Substitutions in a minibinder against a DUF3572 family protein

The target is a DUF3572 family protein from Pseudomonadota.

Target sequence: MADQRLAERFLSLSGIDPPDMRQRAADPALLVALLTFLEAHEPDLVAVAAAIGVKPEALVSARRGLES

Starting binder sequence: SIYLAFKALKEKRTPISPKASPRIRRRARRIQRKAREYVERYERAAAALESGSLPPEEALEIMEDTLDDMIDLLDEMIELILEIYN

Predicted starting complex, target first:
């Protein structure tokens, strides 16, 4: 079970405070940061992709789309 | 663009993992339905703009409204991803 570890690792490594996350809801930059973090941690990328029902490459492509 | 992001998610789908909790699976299914609906609505309006089957201002309004809906769906996606490992 690594349920609290991904969110805590992301918040810790990114420096984003929980109140800032709420203020930045619906912010493409936040999702870009989250997907970039997952791309650097392949087991997490694969697990998230499986849980939401997409291929792992779809998350990479989604990040690229948000940036283009 | 946000449209390209959701197009990728719509086009590269797989079955949702049965190992995810029922709550996660319900939210994931809802997000997938909305992503498909929004991508298709955007593409229909874009096609109507190109073909002239709708007045340009009407087609563009649908496209803009759909992009706004996609922005809201981003928030749902962020929450779901963070919830998977909380």
């Amino acid at each position: 079970m690594a349920d609290q570890r991904l969110a805590e690792r992301f918040l810790s490594l990114s420096g984003i405070d929980p109140p800032d996350m709420r203020q930045r809801a619906a912010d493409p930059a936040l999702l870009v940061a989250l997907l970039t973090f997952l791309e650097a941690h392949e087991p997490d990328l694969v697990a998230v992709a499986a849980a939401i029902g997409v291929k792992p490459e779809a998350l990479v492509s989604a990040r690229r789309g948000l940036e283009s | 663009s946000i449209y390209l992001a959701f197009k990728a998610l719509k086009e590269k789908r797989t079955p949702i993992s049965p190992k995810a909790s029922p709550r996660i699976r319900r939210r994931a299914r809802r997000i997938q339905r909305k992503a498909r609906e929004y991508v298709e609505r955007y593409e229909r309006a874009a096609a109507a703009l190109e073909s002239g089957s709708l007045p340009p201002e009407e087609a563009l309004e649908i496209m803009e409204d759909t992009l706004d809906d996609m922005i809201d769906l981003l928030d749902e996606m962020i929450e779901l991803i963070l919830e998977i490992y909380n």

All structures and binding outcomes described here are computed predictions rather than measurements.

Round 1. What's the likely effect of A to F at position 28 of the binder? Prediction: a large loss in binding, so the starting design remains the incumbent. A28, in the binder's second helix, rests against target I52. With phenylalanine there, the binder cannot be placed reliably on the target, which suggests that the ring is too big for the space.

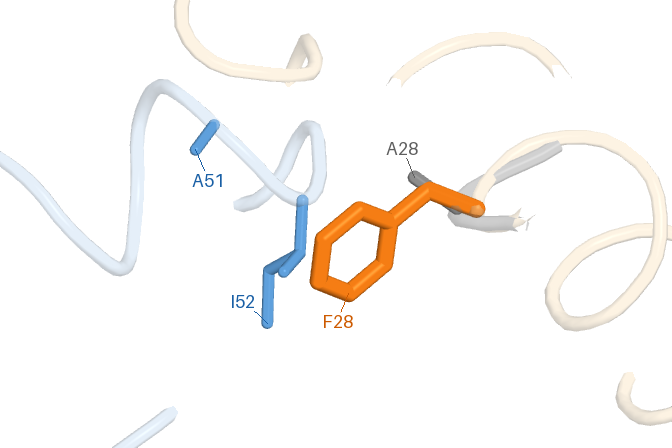
A to F at position 28, overlaid on the incumbent's pose near target A51 and I52, with the old side chain gray, the new one orange and target residues blue. Here and below, any dashes link polar atoms that lie close in one sampled model; a bond that most other predictions lack is treated as absent in the text.

Round 2. How does R to G at position 13 change binding? Prediction: it erodes binding severely, and the incumbent stays. Either loop residue only grazes target G53 and V54, and binder K12 even gains a hydrogen bond to target S61. The contacts do not explain the loss, though glycine may make the loop too flexible.

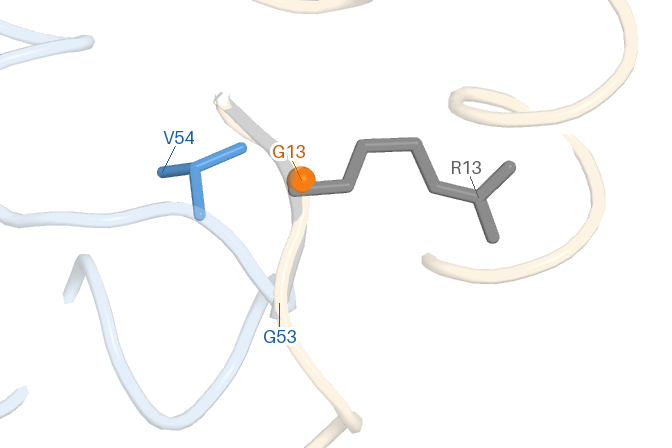
R to G at position 13, with target G53 and V54.

Round 3. Would A to E at position 28 compromise the binder's hold on the target? Prediction: yes, probably badly, so alanine stays. Where alanine fits against target I52, glutamate leaves no dependable bound arrangement. Burying a charge beside isoleucine is probably costly, and since phenylalanine also fails, size may be the shared problem.

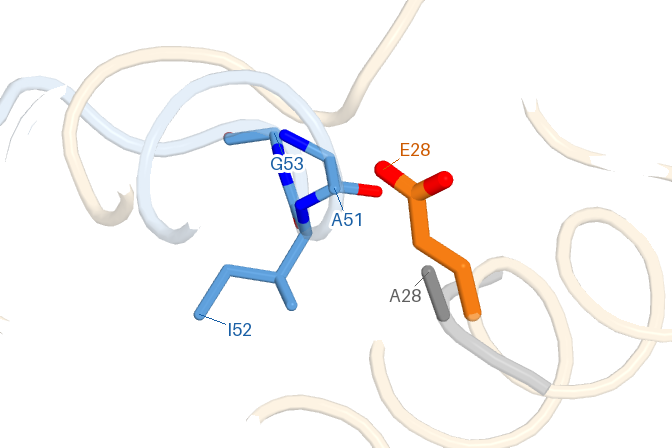
A to E at position 28, overlaid on the incumbent's pose near target A51, I52 and G53.

Round 4. Is R to Q at position 13 positive, negative or null for affinity? Prediction: strongly positive, and this variant becomes the incumbent. Glutamine skims target G53 and V54 as arginine does. Elsewhere, binder I16 and I71 ease away from target G53 and A26 respectively, and binder Q32 loses its hydrogen bond to the backbone of target I52. None of this explains the gain. Perhaps it helps to remove a positive charge near target K55 without introducing glycine's flexibility.

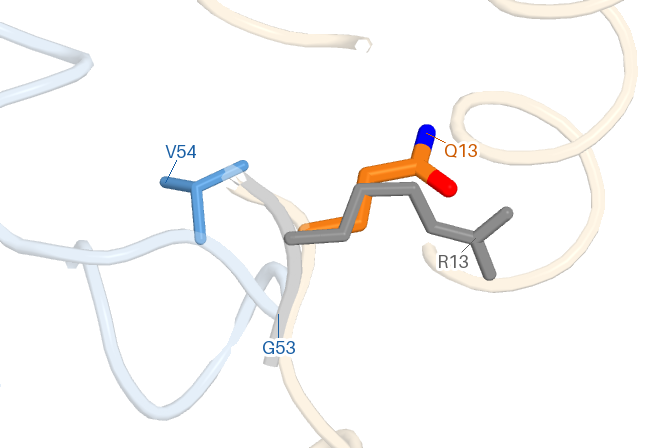
R to Q at position 13, with target G53 and V54.

Round 5. How would you describe the impact of I to V at position 71 on binding? Prediction: negligible, most likely, and the incumbent stands. In the binder's third helix, isoleucine only brushes target A26, while the smaller valine settles against it. This small nonpolar contact seems to count for little.

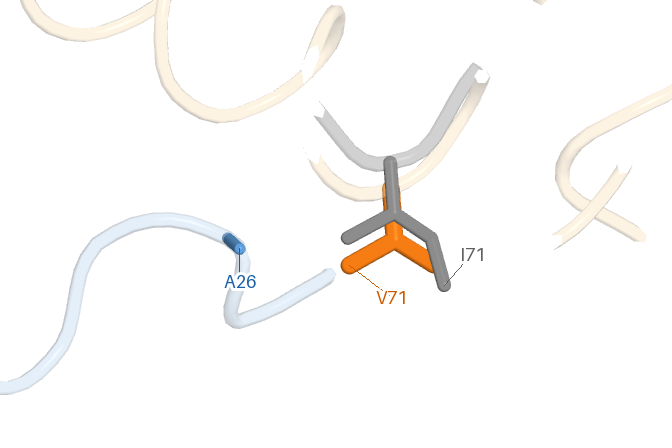
I to V at position 71, with target A26.

Round 6. What's the likely effect of A to N at position 5? Prediction: a large loss in binding, so the substitution is dropped. A5, in the binder's first helix, nestles against target A62 and L66. With asparagine, no trustworthy complex emerges. A larger, polar side chain probably fits poorly where the two helices meet through nonpolar surfaces.

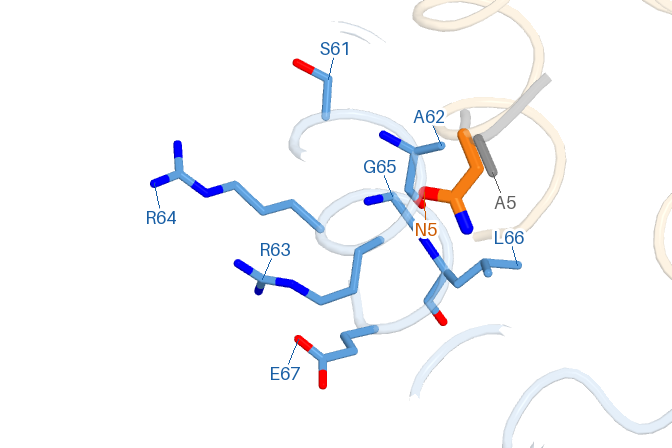
A to N at position 5, overlaid on the incumbent's pose near target S61 through E67.

Round 7. Briefly, how does I to T at position 78 change binding? Prediction: it leaves binding about as is, and isoleucine stays. From the third helix, I78 lies against target L30 and L31, whereas threonine keeps only L30. Binder L74 gains contact with target L66, and binder L4 loses target G65. These changes may offset one another, leaving a smaller, more polar residue tolerated.

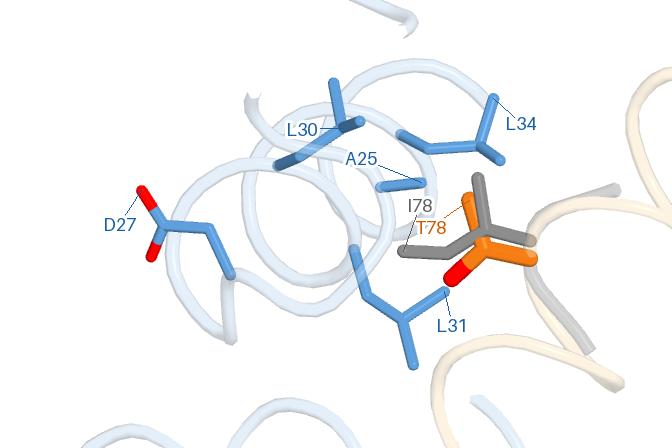
I to T at position 78, with target A25, D27, L30, L31 and L34.

Round 8. Would M to L at position 77 compromise the binder's hold? Prediction: unlikely; the hold probably tightens, and this variant becomes the incumbent. Methionine, in the third helix, makes glancing contact with target L31, I52 and L59, and leucine with just L31 and I52. The contacts offer no clear reason for the gain, but leucine is less flexible and may sit more readily beside this hydrophobic patch.

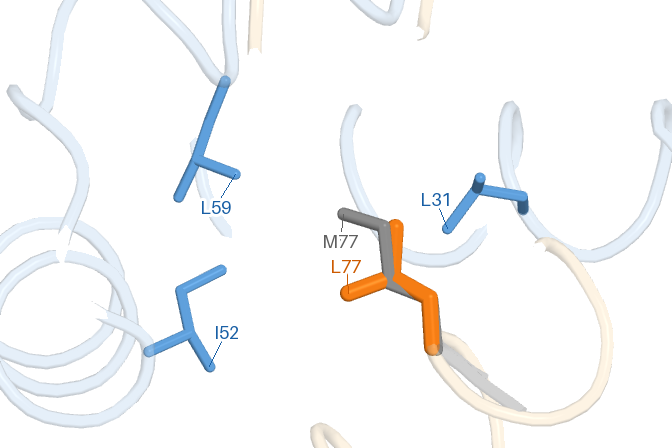
M to L at position 77, with target L31, I52 and L59.

Round 9. Does I to L at position 84 rate as positive, negative or null for affinity? Prediction: null, most likely, so the incumbent is kept. Near the end of the third helix, both residues press on target V48 and A51. They share size and hydrophobicity, and the patch appears indifferent to their branching.

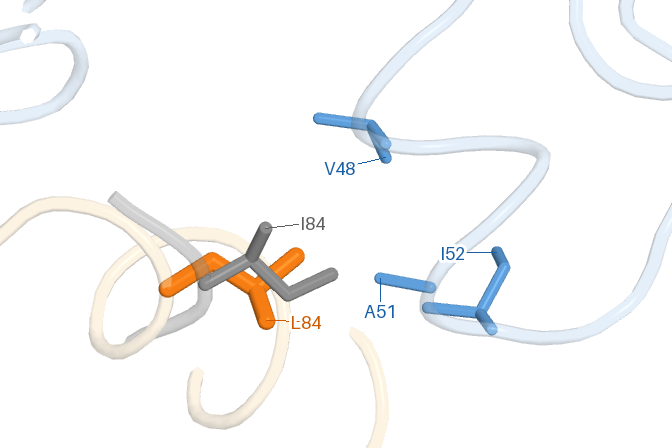
I to L at position 84, with target V48, A51 and I52.

Round 10. How would you describe the joint impact of L to A at position 74 and Y to L at position 85? Prediction: positive for binding, and both enter the incumbent. In the third helix, L74 meets target A26, P28 and L31, while alanine just reaches L31. Y85 contacts target L6, A47 and V48, while leucine keeps V48 and takes up L38 and D44. The binder shifts, bringing its L77 firmly against target L31 and its D75 away from target A26. Smaller side chains may let the helix seat better, but neither substitution can be credited alone.

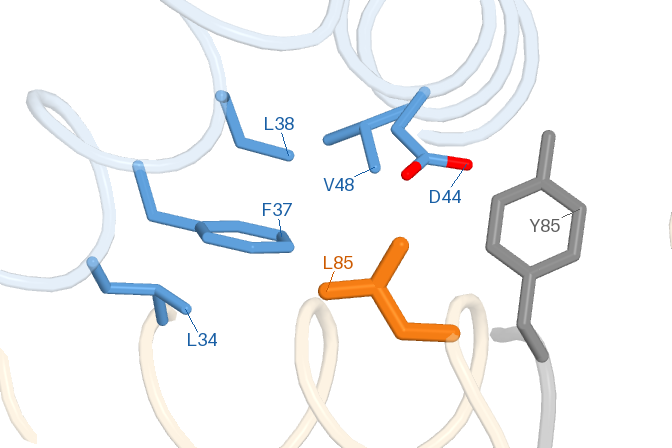
Y to L at position 85, with the earlier binder overlaid on the new pose near target L34, F37, L38, D44 and V48.

Round 11. What's the likely effect of A to Q at position 8? Prediction: no real change in binding, and alanine stays. Both residues lean on target S61 from the first helix. Unlike position 5, this site accepts a longer polar side chain, perhaps because it can extend toward water.

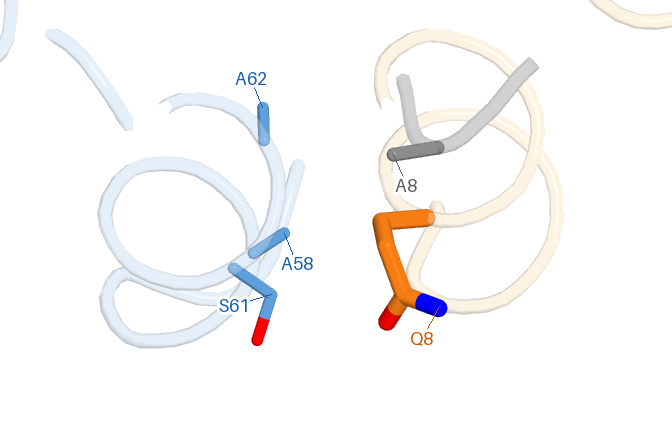
A to Q at position 8, with target A58, S61 and A62.

Round 12. In short, how do I to V at position 24 and L to V at position 60 change binding? Prediction: they leave it much as it is, and neither is kept. In the second helix, residue 24 grazes target A51 either way. In the third, L60 contacts target L11, but the shorter valine finds no lasting partner. Binder I78 gains target L34, which may compensate, or the lost contact may simply be minor.

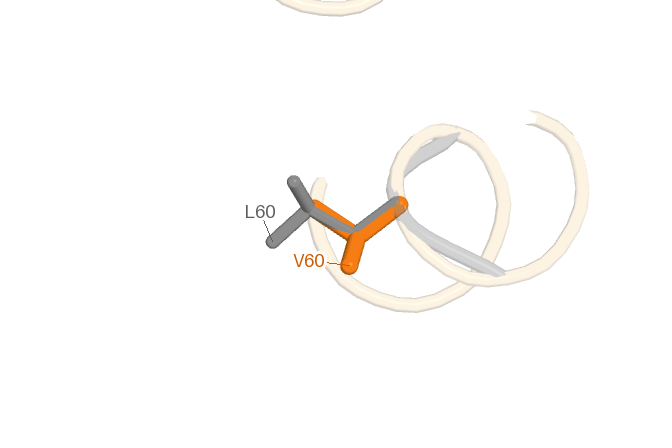
L to V at position 60, with the earlier binder overlaid on the new pose and no target residue close enough to draw.

Round 13. Would S to Q at position 1, with L to P at position 67, compromise the hold? Prediction: yes, likely weakening it, so both are dropped. At the binder's tip, S1 forms backbone hydrogen bonds with target G65 and S68, and glutamine adds one with L66. Proline gives up leucine's faint contact with target R22, while binder D75 and I78 gain target A25 and L34 respectively. Proline lacks a backbone NH and may disturb the third helix, though its effect is not isolated here.

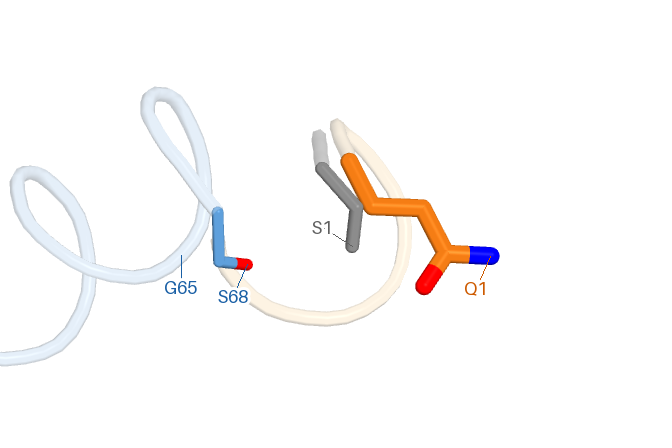
S to Q at position 1, with the earlier binder overlaid on the new pose near target G65 and S68.

Round 14. Is L to M at position 67 positive, negative or null for affinity? Prediction: null, most likely, and leucine stays. Methionine loses the faint contact with target R22, and binder I2 loses target L66. Because methionine suits helices, this fits the idea that any harm from proline comes through the backbone.

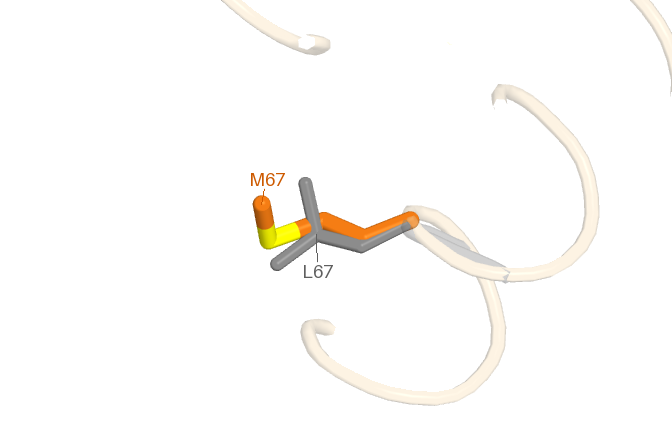
L to M at position 67, with the earlier binder overlaid on the new pose and no target residue within drawing range.

Round 15. How would you describe the impact of K to E at position 12 plus T to V at position 14? Prediction: negligible for binding, so the incumbent stands. At the end of the first helix, glutamate keeps lysine's backbone hydrogen bond to target K55 and contacts with K55 and A58, drops E57, and adds a salt bridge to K55. In the loop, valine keeps the backbone bond to target G53 and contacts with V54 and K55, but lacks threonine's hydroxyl for bonding to the V54 backbone. The binder shifts, and its V14 and I16 come to rest on target G53. Gains and losses may cancel.

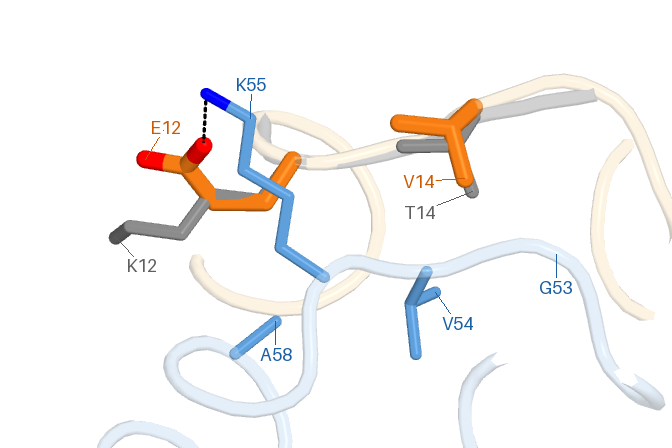
K to E at position 12 and T to V at position 14, with the earlier binder overlaid on the new pose near target G53, V54, K55 and A58.

Round 16. What's the likely effect of E to L at position 64? Prediction: no real change in binding, and glutamate stays. E64, in the third helix, forms a salt bridge with target R24, whereas leucine has no consistent partner. The bridge seems dispensable, perhaps because water competes for both charges.

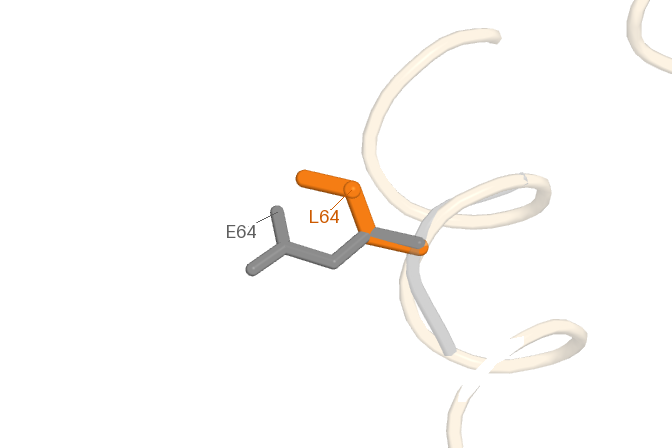
E to L at position 64, with the earlier binder overlaid on the new pose and no target residue near enough to show.

Round 17. How does Q to E at position 13 change binding? Prediction: it leaves binding about the same, so glutamine stays. Both lightly touch target G53 and V54. Their parity suggests that a negative charge adds little, and that this loop position prefers a residue without arginine's charge or glycine's freedom.

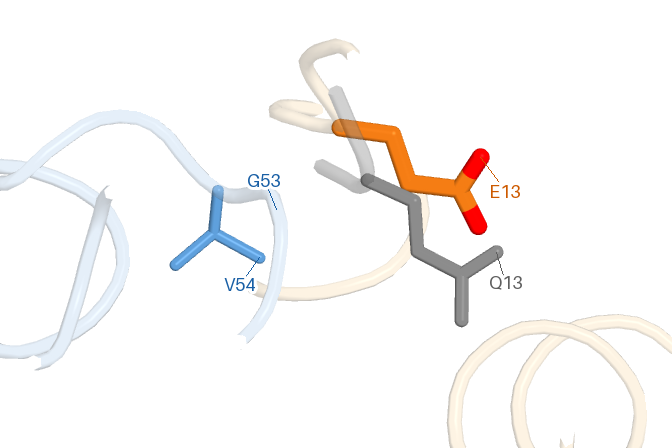
Q to E at position 13, with target G53 and V54.

The best design overall is the incumbent from round 10, carrying R to Q at position 13, L to A at position 74, M to L at position 77 and Y to L at position 85. It is predicted to bind far better than the start, with a confidently modelled interface.

Final binder sequence: SIYLAFKALKEKQTPISPKASPRIRRRARRIQRKAREYVERYERAAAALESGSLPPEEALEIMEDTLDDMIDLADELIELILEILN

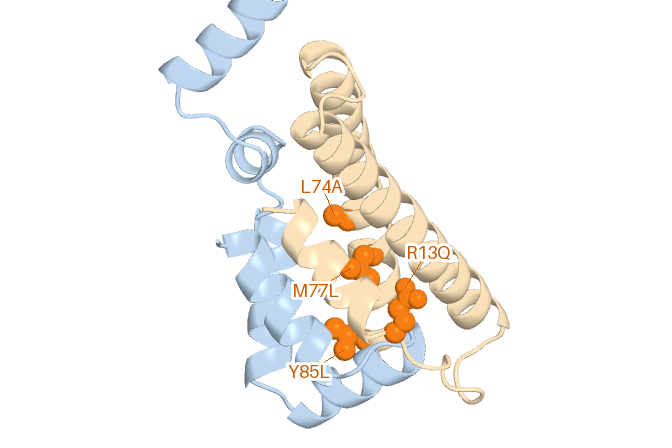
The whole final complex, with the target pale blue, the binder pale orange and side chains that differ from the start as orange spheres.

What does this target want from a binder? The predictions favor alanine at binder position 5, against target A62 and L66, and at position 28, against target I52. They favor aliphatic side chains along the third helix: binder L77, I78, L80, I81, L82, I84 and L85 cover target L30, L31, L34, L38, V48, A51 and I52, with L85 favored in combination with A74. Binder residues 12, 14 and 17 form backbone hydrogen bonds with target K55, G53 and A50, and position 13 does best with glutamine or glutamate.

Predicted binding changes little with the substitutions tried at binder positions 8, 64, 71, 78 and 84. The predictions argue against bulky or polar replacements at 5 and 28, glycine or arginine at 13 and, less certainly, proline within the third helix.